The antibody Fv studied here covers a patch of diphthamide biosynthesis protein 3 made of short strands and cysteine-bearing loops, with charged side chains among them.

Target sequence: MSTYDEIEIEDMTFEPENQMFTYPCPCGDRFQIYLDDMFEGEKVAVCPSCSLMIDVVFDKEDLAEYYEEAGIHPPEPIAAAA

Starting design: VH: QVQLQESGPGLVKPSETLSLTCTVSGGSISSGGQWWGWIRQPPGKGLEWIGSIVGSRMLSYNPSLKSRVTISVDTSKNQFSLKMNSMTAADTAVYYCARMEEIIVSPELLTTSVVFDYWGQGTLVTVSS VL: QSALTQPPSVSGAPGQRVAISCTGSSAIIGDLNRLHWYQQLPRTAPKLLIYGLKKRASGVPDRFSGSQSGTSASLVITGLQPEDEADYFCQSIDPSIVMRVFGTGTKVTVL

The two are predicted to dock like this:
Amino acid sequence: MSTYDEIEIEDMTFEPENQMFTYPCPCGDRFQIYLDDMFEGEKVAVCPSCSLMIDVVFDKEDLAEYYEEAGIHPPEPIAAAA
Amino acid sequence: QVQLQESGPGLVKPSETLSLTCTVSGGSISSGGQWWGWIRQPPGKGLEWIGSIVGSRMLSYNPSLKSRVTISVDTSKNQFSLKMNSMTAADTAVYYCARMEEIIVSPELLTTSVVFDYWGQGTLVTVSS
Amino acid sequence: QSALTQPPSVSGAPGQRVAISCTGSSAIIGDLNRLHWYQQLPRTAPKLLIYGLKKRASGVPDRFSGSQSGTSASLVITGLQPEDEADYFCQSIDPSIVMRVFGTGTKVTVL
């Protein structure tokens, strides 16, 4: 269950066309996590080629700029001011 | 064209520290996404990966060597370096630096790997008293 | 003690077919898309020959090919030429320890 490292979302590479964040893995592949999965609370990016995982450090508010960059809407609207 | 050249001493005494430098020309180490690595080969024997770096970040090392090995980058000189402590006769080898290139393994799954696509000439390091 | 084992040597006459096996644990060999081959001519640095199991690097003749059988990968040289006399190494990743692993190496001799 332990992760290899903690990576700030700002240090990840965002791919707007795939709506996915990546980061280099020591194995030579890249850790991957989808924007919508992060919106649903997932914080663990997984390398598809090895057993390594990293924690991605972000708050849900951080995701808004990436939805905008990808030209899409989040799965649910951000709650309006109470 | 990327070219790599190893430099450093050819003779190291037992227990001393090896220090090698790889000078990169025809490309920049500070370019993002590029991998650089060190590999060694004892005379007449096989290849052993020592460690790798991506830009100046994400260092990885052969677990059996990790306690003795440091890889560093000097972007102002376009060089990366290897230090290996506590050398013994078993460490006698040709040492290569290499560029590692990211290749696509599956475009469907967006998976990649890295290959050693350019190698330096190699430099023989002998550990002898 | 490499996790990737190759025969120490193979030989063939010019024009013949030789095959070099590369065998490892299922974890390493289970993703053969990450298995690569390097050629090392005498007294030179290795060079990339085959990557992603079957793809030839730039300038590599089509008589070199990669294949798989079960848990083994193979480098196949057809139409063996004198200049093919070299050492050949497979290379992959051991994901359990995140280590790049070269095979034990195979010397090809042209008779």

All structures and binding effects described here are computed, and none is measured. HC and LC mark the binder's heavy and light chains, each numbered sequentially, and residues without a chain label belong to the target. Each trial modifies the working design, the best so far, and is compared with it.

What happens when HC W35V, M58I and L110E are combined? HC Trp35 in CDR-H1 lies against Cys25, Pro26 and Gly28, HC Met58 in CDR-H2 meets Tyr23 and Pro26, and HC Leu110 in CDR-H3 touches Asn18, Met20 and Gln32. The set is predicted to impair binding and is dropped. No reliable pose emerges, so lost nonpolar coverage is only a possible cause.

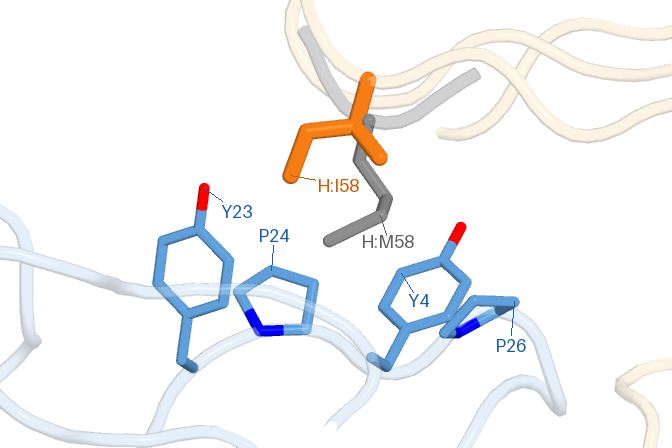
HC M58I is overlaid on the earlier pose near Tyr23 and Pro26, with the old side chain gray, the new one orange and target residues blue. Only one of the repeated predictions is pictured each time, with dashes for its possible hydrogen bonds; a bond that most other predictions lack is treated as absent in the text.

How do HC W35Y, G55N and M58L fare together? Positions 35 and 58 flank Pro26, while HC Gly55 has no lasting contact. This trial is predicted to improve binding, and all three substitutions enter the working design. HC Tyr35 adds Pro24 and a hydrogen bond to the Cys25 backbone, HC Asn55 meets Tyr23 and Pro24, and HC Leu58 extends to Tyr4, Asp5 and Phe31. Broader coverage probably helps, though no one substitution can be credited.

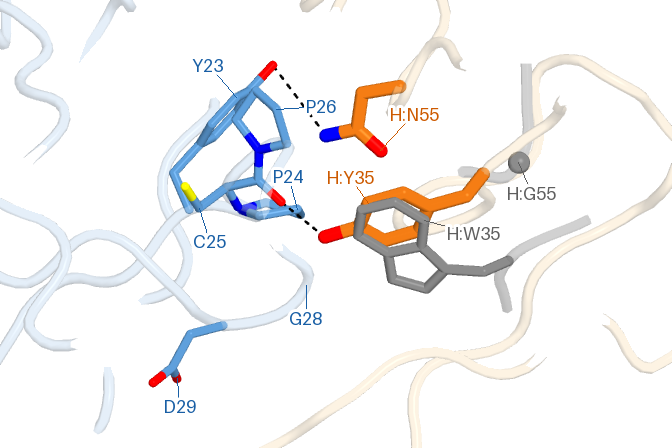
HC W35Y and G55N are shown with Tyr23, Pro24, Cys25 and Pro26.

What follows from HC L59I with LC I93K and V98F? HC Leu59 makes a backbone hydrogen bond to Tyr4. In CDR-L3, LC Ile93 touches Cys27, and LC Val98 touches Pro26, Cys27 and Leu52. The combination is predicted to impair binding severely and is discarded. The complex cannot be modelled with confidence, but a charge and a bulky ring may fit poorly beside Cys27.

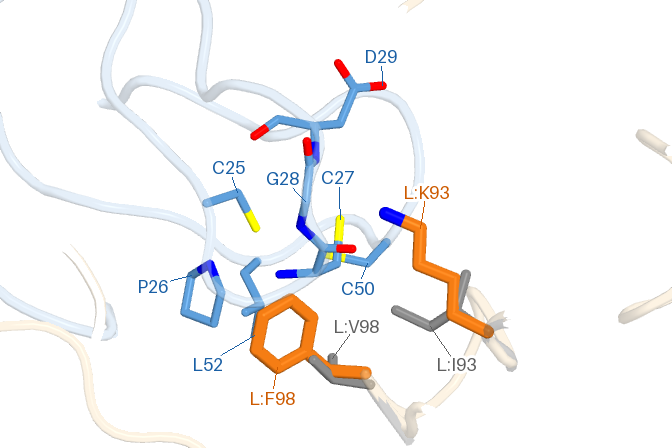
LC V98F and I93K are overlaid on the earlier pose near Pro26, Cys27 and Leu52.

What about HC N55S, L58I and T112W? The first two sites cover the Tyr23 region, and HC Thr112 hydrogen-bonds to the Gly28 backbone. Predicted binding is about the same, so the working design stays. HC Ser55 only grazes the target and HC Ile58 loses Asp5 and Phe31, while HC Trp112 rests on Thr22 and Arg30. Gains and losses may cancel.

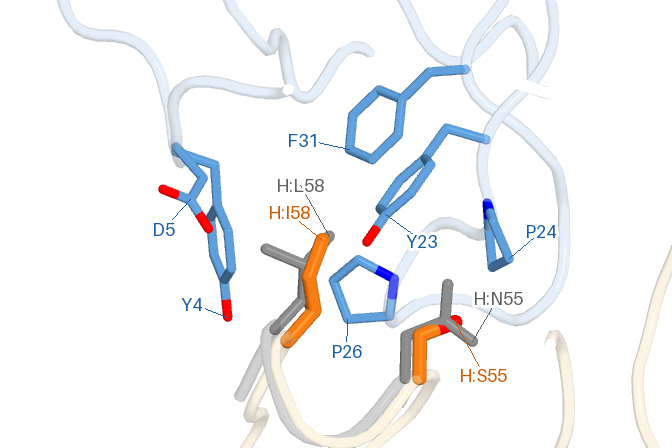
HC L58I and N55S appear beside Tyr4, Tyr23, Pro24 and Pro26.

What does LC R100Y do alone? This CDR-L3 arginine hydrogen-bonds to the backbone of Pro26 and Cys27. The substitution is predicted to improve binding greatly and is carried forward. Tyrosine keeps those bonds, adds the Gly28 backbone and lies against Cys27, while CDR-H3 gains contacts with Glu15, Arg30 and Gln32. A ring tipped with a hydroxyl probably suits this loop by offering both nonpolar surface and a backbone partner.

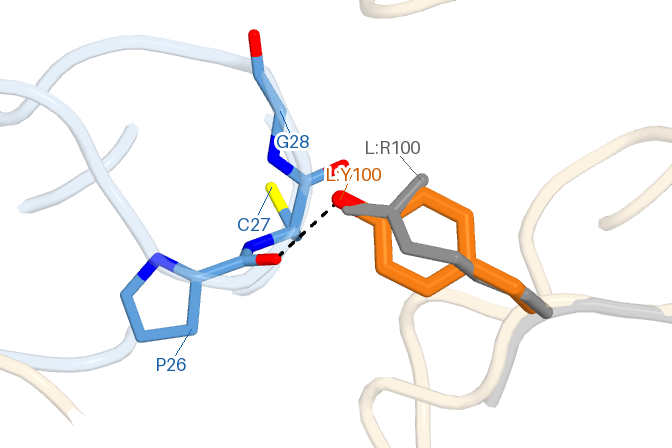
LC R100Y is shown with Pro26, Cys27 and Gly28.

How does LC P95L affect the interface? The proline sits in CDR-L3 against Cys50. Little change in binding is predicted, and proline stays. Leucine touches Cys27 and Ser49 instead, apparently an even trade, although the recently gained CDR-H3 contacts disappear.

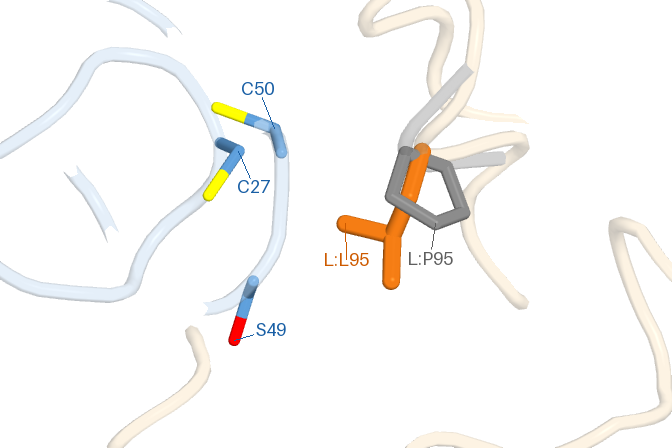
LC P95L appears beside Cys27, Ser49 and Cys50.

What is the effect of HC S56G, L110G and S113D? HC Ser56 has no stable contact, HC Leu110 covers Glu15, Asn18 and Met20, and HC Ser113 pairs backbone to backbone with Gly28. Together they are predicted to impair binding and are not kept. HC Asp113 preserves the pairing, but HC Gly110 merely brushes Asp29. Losing the leucine's surface and loosening the loop could both contribute.

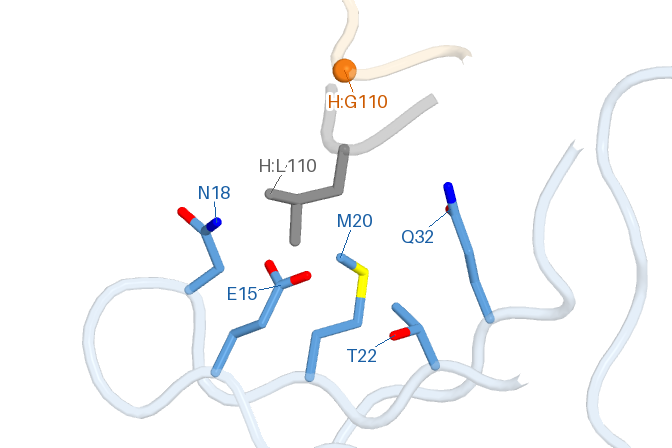
HC L110G is shown with Glu15, Asn18 and Met20.

What comes of HC Y35F, L109V and S113Y? HC Tyr35 hydrogen-bonds to the Cys25 backbone, while the backbones of HC Leu109 and HC Ser113 bond to Gln32 and Gly28, respectively. Binding is predicted to hold steady, leaving the working design as it is. HC Phe35 keeps the packing without the bond, HC Val109 scarcely reaches Gln32, and LC Arg34 loses its salt bridge to Asp29. The Gly28 pairing survives again, as suits a main-chain contact.

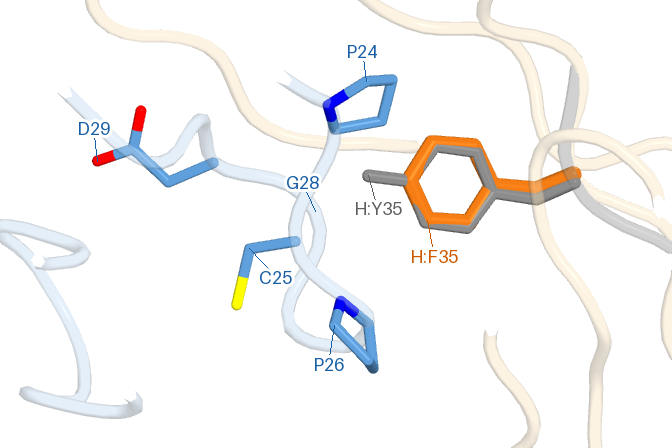
HC Y35F appears with Pro24, Cys25, Pro26 and Gly28.

Where does HC S60A lead? This CDR-H2 serine lightly touches Tyr4 and Pro26. Alanine is predicted to impair binding sharply and is rejected. It still grazes Pro26, and HC Arg57 loses contact with Ile7. These small shifts do not explain so large an effect, though the hydroxyl might support the loop's shape.

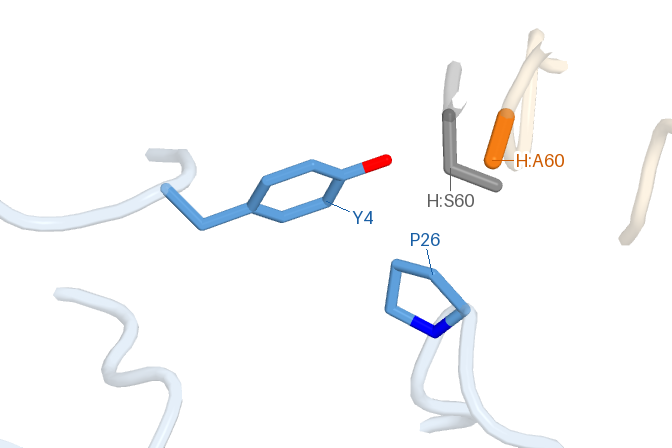
HC S60A is shown near Tyr4 and Pro26.

What changes with HC R57K? The CDR-H2 arginine forms a salt bridge with Asp5, hydrogen-bonds to the Glu6 backbone and rests on Ile7. The prediction is for essentially unchanged binding, and arginine remains. Lysine loses the Glu6 bond but keeps the rest, suggesting that a long, positive side chain is enough.

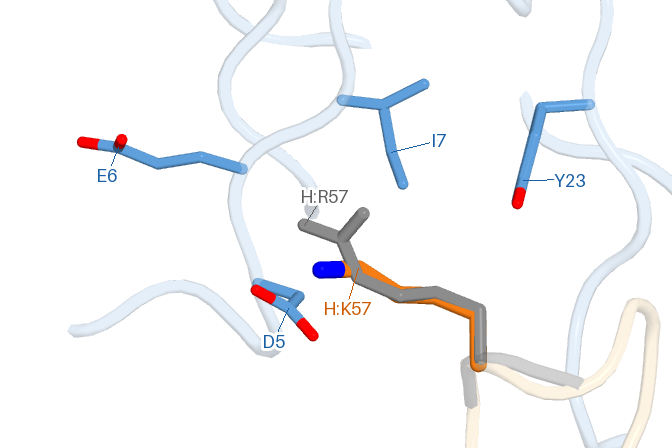
HC R57K appears with Asp5, Glu6 and Ile7.

How does the design respond to HC N55I, R57H and L110R? HC Asn55 hydrogen-bonds to Tyr23, HC Arg57 engages Asp5 through Ile7, and HC Leu110 spans Glu15, Asn18 and Met20. The trial is predicted to impair binding greatly and is set aside. HC Ile55 has no stable contact, HC His57 offers only a hydrogen bond to Asp5, and HC Arg110 loses Glu15. A weakened CDR-H2 grip is a plausible cause, but the effects cannot be separated.

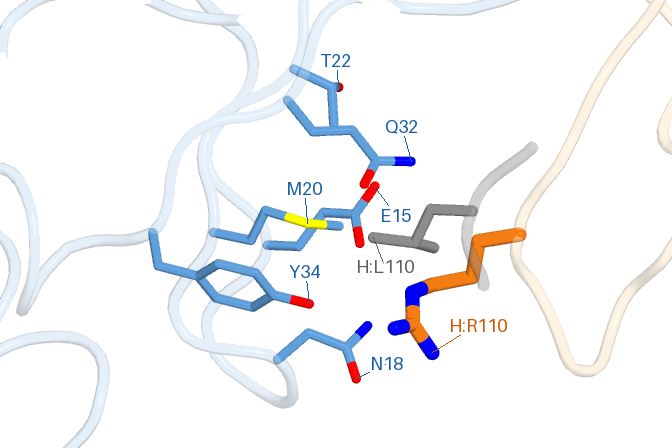
HC L110R is shown with Glu15, Asn18, Met20 and Gln32.

What results from HC G32P? This CDR-H1 glycine makes no lasting contact with the target. Predicted binding hardly moves, and glycine is retained. Proline also stays clear of the target, so the loop seems to tolerate stiffening here.

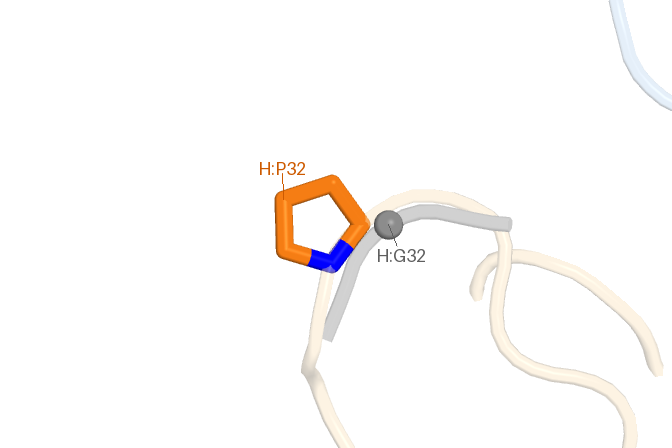
HC G32P is shown with no target residue close enough to draw.

What happens with LC I93F? The isoleucine rests against Cys27. A large impairment of binding is predicted, so isoleucine stays. Phenylalanine still touches Cys27, while CDR-H3 loses contacts with Glu15, Arg30 and Gln32. LC P95L loses those too without penalty, so they are a poor explanation, and the ring may instead crowd its neighbors.

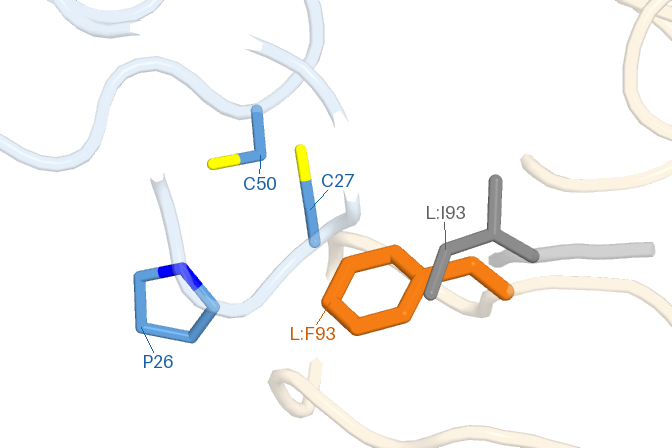
LC I93F appears beside Pro26, Cys27 and Cys50.

What does HC Y35F do by itself? The tyrosine covers Pro24, Cys25, Pro26 and Gly28 and bonds to the Cys25 backbone. No appreciable change in binding is predicted, and tyrosine is kept. Phenylalanine covers the same residues without the bond, implying that the ring matters more than its hydroxyl.

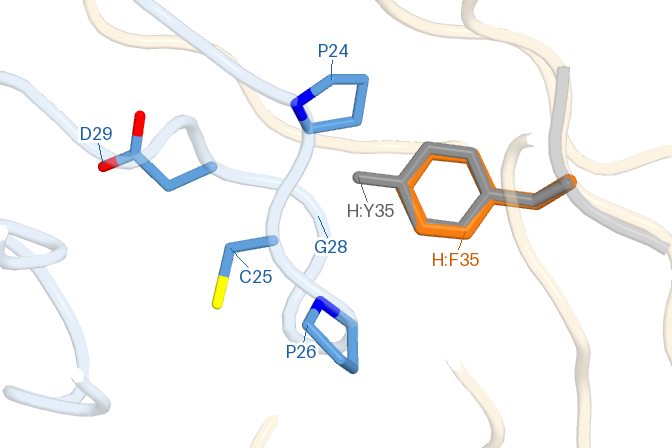
HC Y35F alone is shown with Pro24, Cys25, Pro26 and Gly28.

How do HC L58D and S60V fare with LC Y100R? HC Leu58 contacts Tyr4, Asp5, Tyr23 and Pro26, HC Ser60 skims Tyr4 and Pro26, and LC Tyr100 holds the backbone from Pro26 to Gly28. The set is predicted to impair binding severely and is dropped. HC Val60 meets Pro26, but HC Asp58 loses Tyr23 and Pro26 and brings negative charge near Asp5. LC Arg100 gives up the Gly28 bond and Cys27 packing. Repulsion, the missing serine and the reversal of an earlier gain may all contribute.

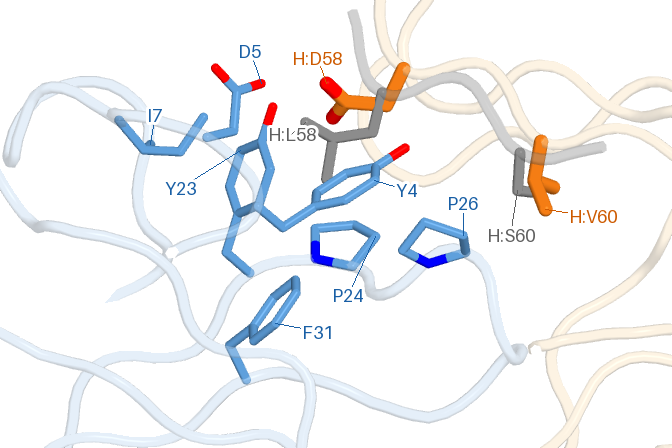
HC L58D and S60V appear with Tyr4, Asp5, Tyr23 and Pro26.

The best design overall carries HC W35Y, G55N and M58L with LC R100Y. It is predicted to bind far better than the start, with moderate confidence in the modelled interface.

Final design: VH: QVQLQESGPGLVKPSETLSLTCTVSGGSISSGGQYWGWIRQPPGKGLEWIGSIVNSRLLSYNPSLKSRVTISVDTSKNQFSLKMNSMTAADTAVYYCARMEEIIVSPELLTTSVVFDYWGQGTLVTVSS VL: QSALTQPPSVSGAPGQRVAISCTGSSAIIGDLNRLHWYQQLPRTAPKLLIYGLKKRASGVPDRFSGSQSGTSASLVITGLQPEDEADYFCQSIDPSIVMYVFGTGTKVTVL

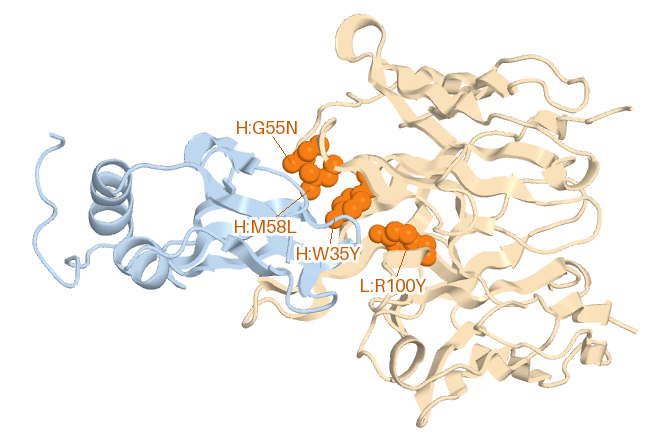
The final complex shows the target in pale blue, the binder in pale orange and the substituted side chains as orange spheres.

The predictions favor a binder that wraps the stretch from Pro24 to Gly28, with an aromatic ring at HC 35 and, most clearly, tyrosine at LC 100. Aliphatic side chains at LC 93 and 98 sit beside Cys27. Toward Tyr4 and Asp5, the models favor a nonpolar residue at HC 58, a long positive one at HC 57 and serine at HC 60. HC Asn55 partners Tyr23, and CDR-H3 supplies backbone hydrogen bonds and a leucine at HC 110 over Met20. The clearest substitutions to avoid are phenylalanine at LC 93 and alanine at HC 60. Negative charge at HC 58 and glycine or charged residues at HC 110 also look unfavorable, although these are tested only in combinations.